# Mutating a minibinder against a tRNA methyltransferase

The starting design is an 84-residue helical minibinder that rests its second and third helices, and the loop between them, on tRNA (cytidine(34)-2'-O)-methyltransferase from Gammaproteobacteria. All structures and outcomes here are computed, not measured, so real binding may differ.

Starting design: PPDENLSPEEKKEKKEKEKLIKEIRKLAKKLYEKNLKKAKESDGDEKEEALKKAKAYYNYEMARFGWADVDFLEQLIEILKAEL

Target: MTIHVALYQPKIPQNTGNIIRFCANTGIQLHLIHPLGFVWDDKRLARAGMDYIEYATVQHYASWPIFLDKTQQHRRFIVTTKGQQSAYRMTFQPEDMLIFGSEDAGIAIDDMRSIHDDHWLRIPMQANSRSMNLSNTVAMLGYEALRQIGLAQCGLD

The binder's second helix lays N59, Y60 and M62 along the target loop from H34 to V39. In the binder's loop, R64 reaches target W40, D41 and K43, and W67 lies against target H34, W40 and H60. From the third helix, F72, Q75 and I79 cover target H34, H60 to A62, and I66.

Each variant carries binder mutations and is compared with the reference, the best design so far, initially the starting one.

## Y60H and M62Y

What do Y60H and M62Y do in the second helix? Predicted affinity falls sharply. Binder Y60 hydrogen-bonds to target H34 and packs against H34 and P35, while binder M62 touches target V39. Neither replacement keeps a steady contact, and binder R64 loses its backbone hydrogen bond to target W40. The disturbance thus spreads into the loop, though either mutation could be responsible.

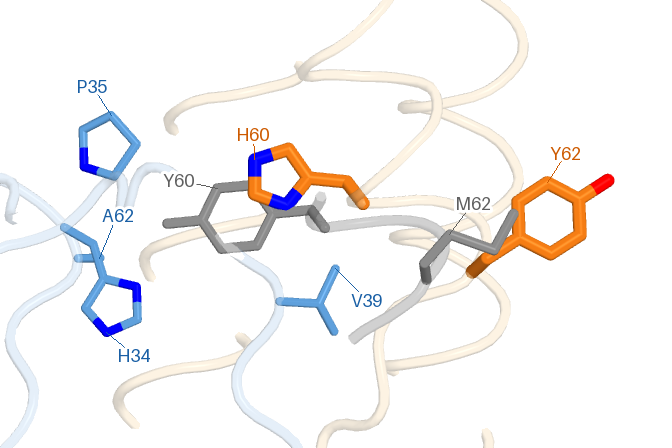
Y60H and M62Y by target H34, P35, V39 and A62, with old side chains gray, new ones orange and target residues blue. The close-ups each come from a single predicted structure, whose polar contacts are dashed; the text counts only contacts that most of the models share.

## Y60N and L76I

How does Y60N fare alongside L76I in the third helix? The variant ranks far worse. Isoleucine sits closer to target A62 than leucine does, but the short asparagine gives up the tyrosine's hold on target H34 and P35. Binder M62 also leaves target V39, and the backbone bond to target W40 disappears, losses that probably outweigh the new packing.

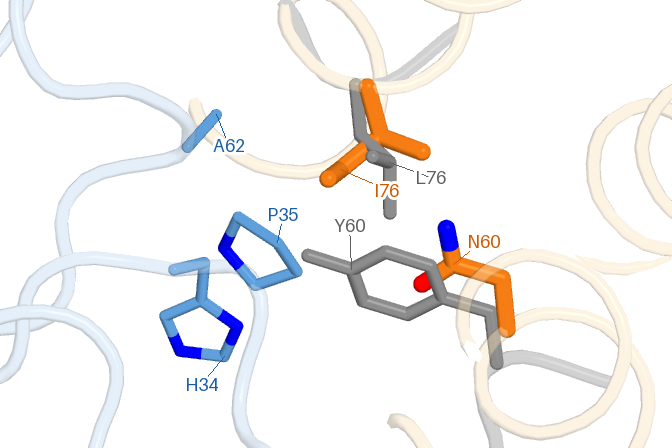
Y60N and L76I near target H34, P35 and A62.

## K17R and I79L

What follows from K17R in the first helix and I79L in the third? Predicted affinity falls. Position 17 has no steady target contact either way, and leucine meets target A62 as isoleucine does. Farther off, binder Y60 and M62 lose their packing, but the local contacts do not explain why.

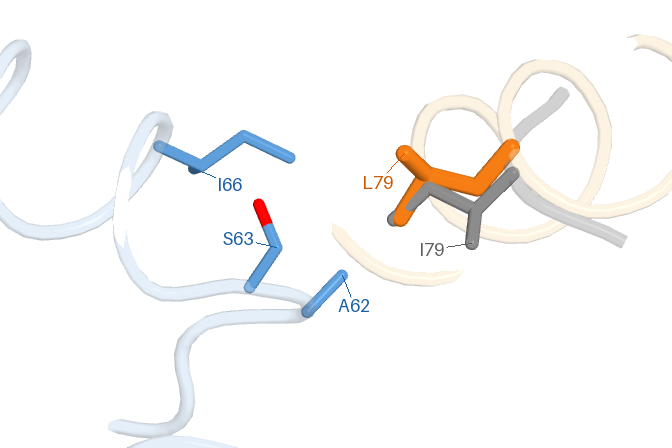
I79L beside target A62, S63 and I66.

## M62I and R64D

How does the binder respond to M62I with the charge reversal R64D? It ranks about the same. Isoleucine keeps the contact with target V39. Aspartate replaces arginine's salt bridge to target D41 with a like-charge pairing and loses the backbone bond to W40, but also removes a positive charge near target K43.

Binder N59 and Y60 shed some packing, while binder W67 gains a hydrogen bond to the target W40 backbone and binder D71 pairs with target K70. Gains and losses may cancel.

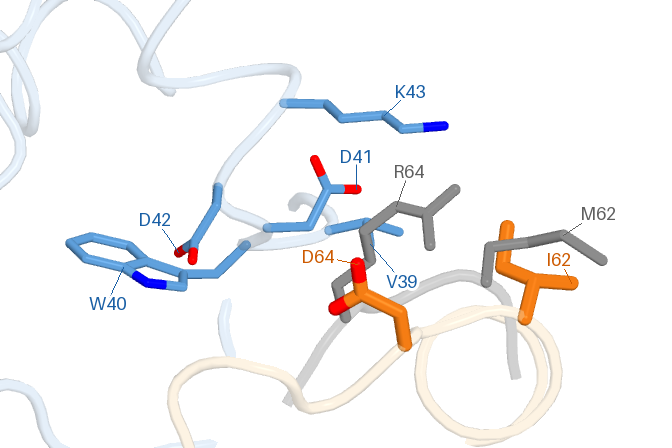
R64D and M62I along target V39 to K43.

## K55E and F72L

What happens with K55E in the second helix and F72L in the third? Predicted affinity drops steeply, and no reliable pose emerges. In the reference, binder K55 only grazes target G37, whereas F72 nestles among target H34, H60, Y61 and A62. Losing that broad, flat ring is the likelier cause, although the charge reversal may contribute.

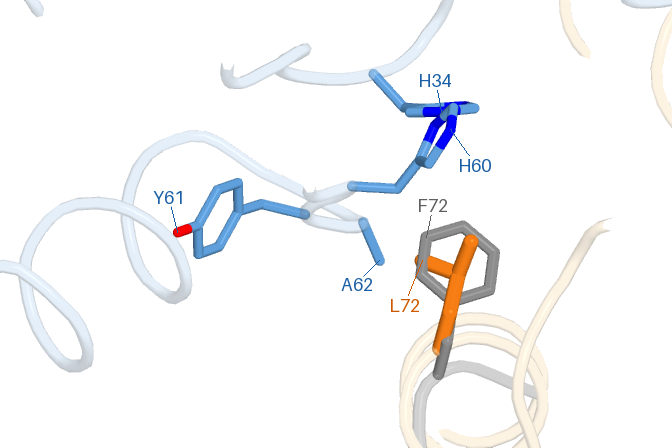
F72L among target H34, H60, Y61 and A62.

## N59D and F72I

Where do N59D and F72I leave the design? It ranks far worse, with its placement uncertain. Aspartate brings a charge to a position that lies against hydrophobic target F38 and V39, and branched isoleucine cannot reproduce the phenylalanine's flat face. Either could undermine docking.

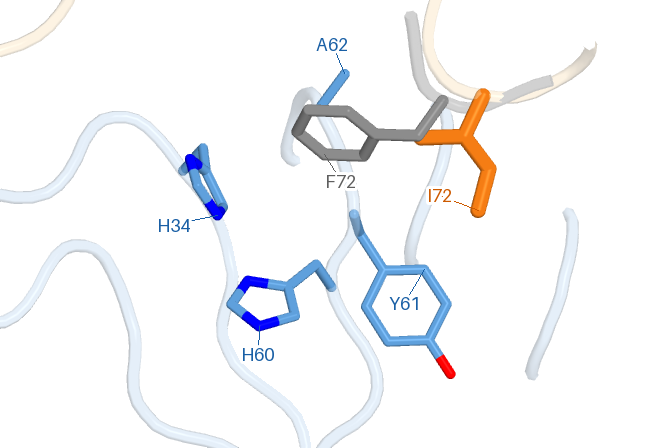
F72I near target H34, H60, Y61 and A62, with the variant laid onto the reference pose.

## W67F and Q75D

What comes of W67F in the loop and Q75D in the third helix? Predicted affinity rises, and this variant becomes the reference. Phenylalanine preserves tryptophan's contacts with target H34, W40 and H60, so a smaller ring appears sufficient. Aspartate stays against target I66 and adds a salt bridge to target K70. That charge pair is a plausible source of the gain, but the mutations are not tested separately.

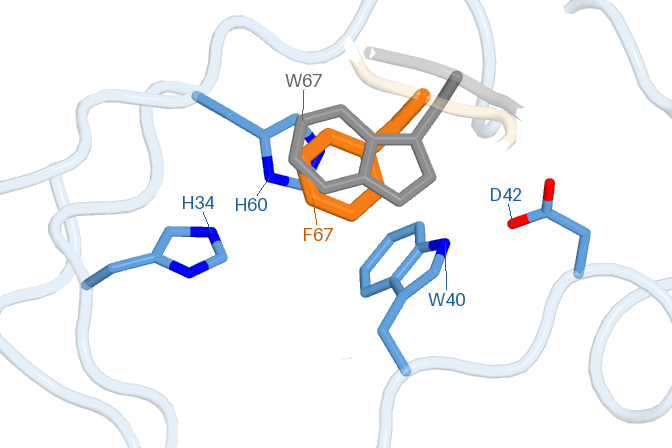
W67F near target H34, W40, D42 and H60.

## M62L and A63L

How do M62L and A63L, where the second helix meets the loop, affect the design? Predicted affinity is much lower. Leucine 62 still touches target V39, and leucine 63 presses on target V39 and W40, which alanine only brushes. However, binder N59 loses target F38, and binder Y60 loses its hydrogen bond to target H34. The added bulk may wedge the helix away.

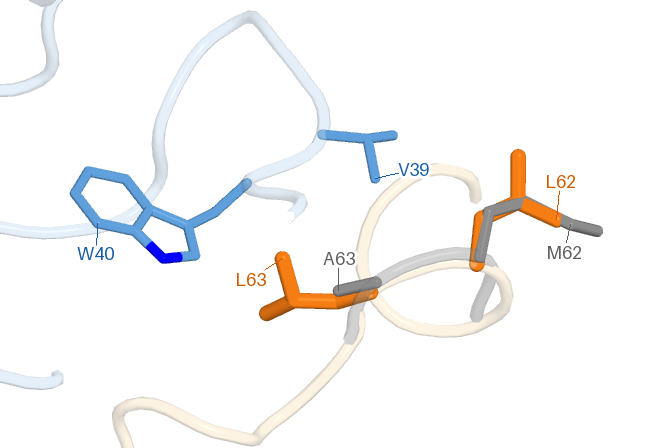
A63L and M62L beside target V39 and W40.

## R64Q and I79F

What is the effect of pairing R64Q with I79F? The pair ranks far worse. Glutamine retains none of arginine's steady contacts with target W40, D41 and K43, and the larger phenylalanine meets target S63 instead of A62. Since R64D is tolerated with compensating contacts, the trouble may be an uncompensated loss at 64, the bulk at 79, or both.

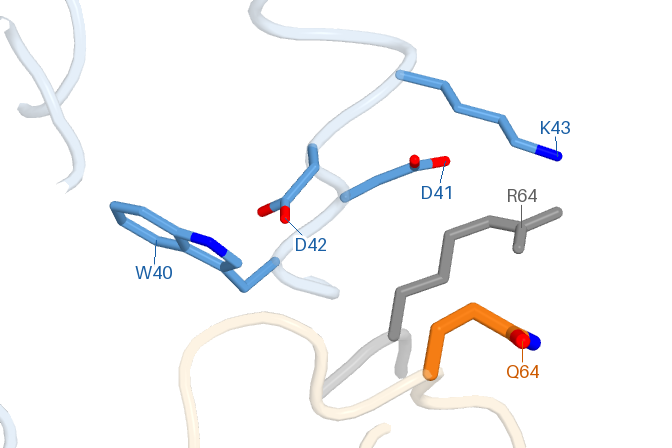
R64Q near target W40, D41, D42 and K43.

## Y60R and I79V

How do Y60R and I79V compare with the reference? Predicted affinity is essentially unchanged, and neither is kept. Arginine stays against target P35 but loses H34, while the smaller valine only skims target A62, S63 and I66. The tyrosine's hydrogen bond therefore seems dispensable in this combination.

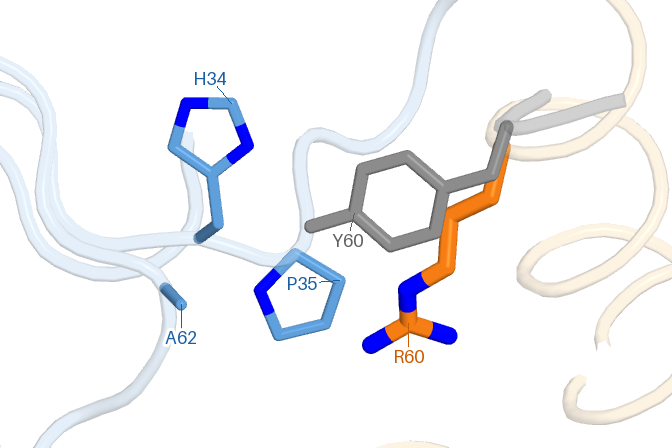
Y60R near target H34, P35 and A62.

## G66M and L76P

What do G66M in the loop and L76P in the third helix bring? The variant ranks far worse and has no dependable pose. Binder G66 makes a backbone hydrogen bond to target D42, perhaps through a conformation that suits only glycine. Binder L76 scarcely reaches target A62, but proline there could break the helix carrying F72 and D75.

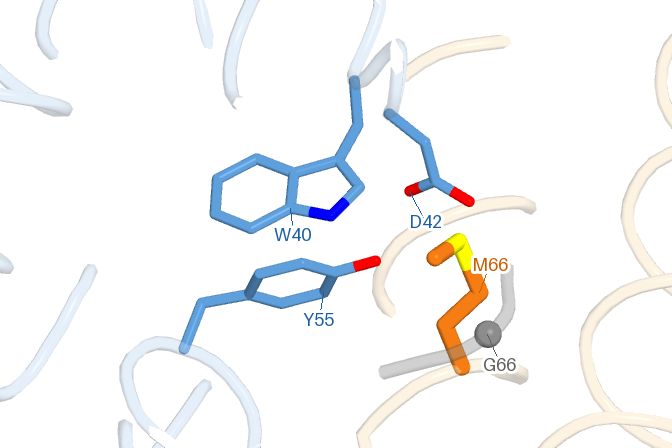
G66M near target W40, D42 and Y55.

## R64K and F72V

How does the design take R64K together with F72V? Predicted affinity falls a long way, and the model cannot place the binder with confidence. Lysine keeps the positive charge that pairs with target D41, whereas valine removes much of the surface covering target H34 and H60 to A62. Suspicion again rests on position 72.

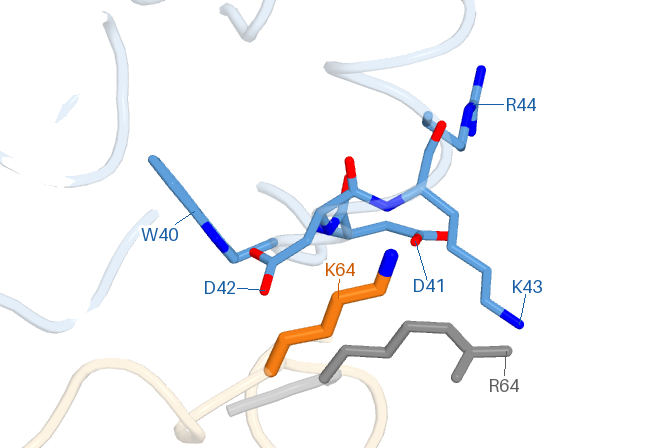
R64K near target W40 to R44, with the variant laid onto the reference pose.

## R64M and F72D

What results from R64M and F72D? The design ranks far worse, and its pose shifts. Aspartate abandons the ring's site for a salt bridge with target K70, and methionine touches target V39 instead of W40, D41 and K43. Binder N59 moves from target F38 and V39 to P35, and binder Y60 hydrogen-bonds to the target A62 backbone rather than H34. The new contacts apparently cannot replace the original fit.

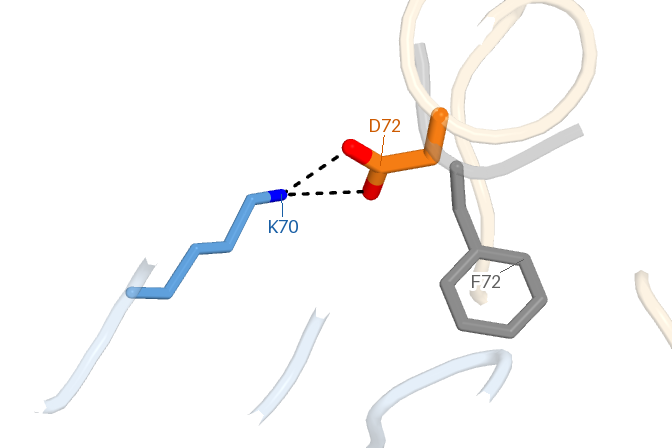
F72D and target K70, with the old binder laid onto the new pose.

## A56Q and Y60L

What do A56Q and Y60L change in the second helix? The ranking holds about level, and the reference stays. Glutamine lies against target P35 as alanine does, while leucine makes no steady target contact. Lost tyrosine contacts alone are therefore unlikely to explain the earlier Y60H and Y60N variants, whose partner mutations and starting reference differ.

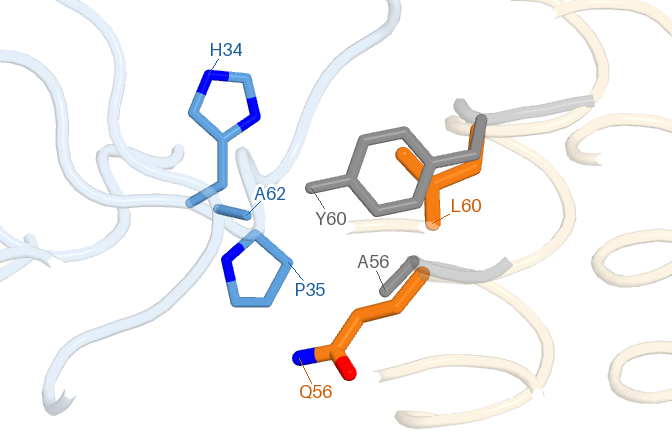
Y60L and A56Q near target H34, P35 and A62.

## F65Y and I79V

How does F65Y in the loop combine with I79V? The variant ranks better and becomes the reference. Neither ring at 65 steadily touches the target, and valine trades isoleucine's packing on target A62 for glancing contact with A62, S63 and I66. These contacts do not explain the gain, and since I79V brings no net improvement alongside Y60R, neither mutation can take sole credit.

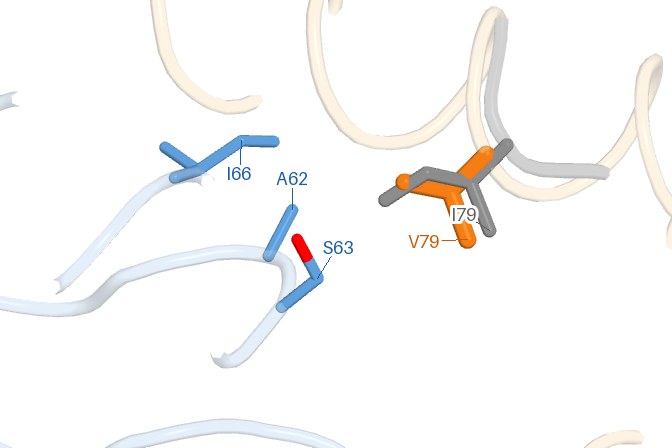
I79V beside target A62, S63 and I66.

## The resulting design

The best design carries F65Y, W67F, Q75D and I79V. It ranks far better than the start, and its interface is predicted with confidence.

Final design: PPDENLSPEEKKEKKEKEKLIKEIRKLAKKLYEKNLKKAKESDGDEKEEALKKAKAYYNYEMARYGFADVDFLEDLIEVLKAEL

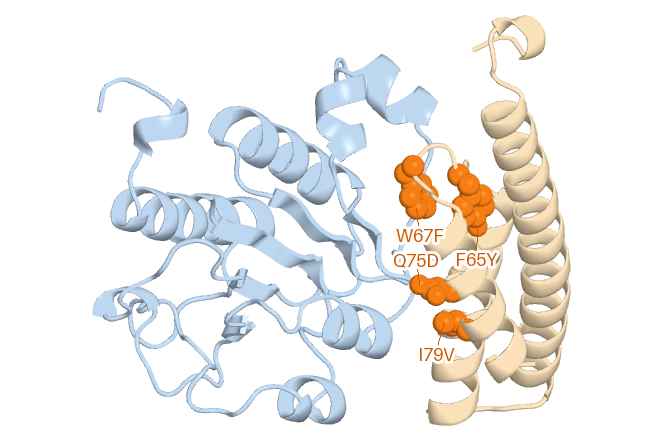
The final complex, with the target pale blue, the binder pale orange and side chains that differ from the start as orange spheres.

## What this target wants

The predictions favor aromatic rings at binder positions 67 and 72, against the target surface around H34 and H60. Phenylalanine serves at both, and every variant replacing F72 ranks far worse, though each carries another mutation. They also favor aspartate at binder 75, within reach of target K70.

Along the target's H34 to K43 stretch, the favored design keeps binder K55 and N59 hydrogen-bonded to the backbone of target G37 and L36, A56 against P35, and M62 against V39. Binder Y60 and R64 supply hydrogen bonds and packing, although each can be replaced in some combinations without a predicted cost.

The predictions further favor keeping G66 and small side chains at binder 63 and 79. More tentatively, because mutations come in pairs, they argue against a charge at binder 59, proline in the third helix, and extra bulk that gains a local contact while loosening its neighbors.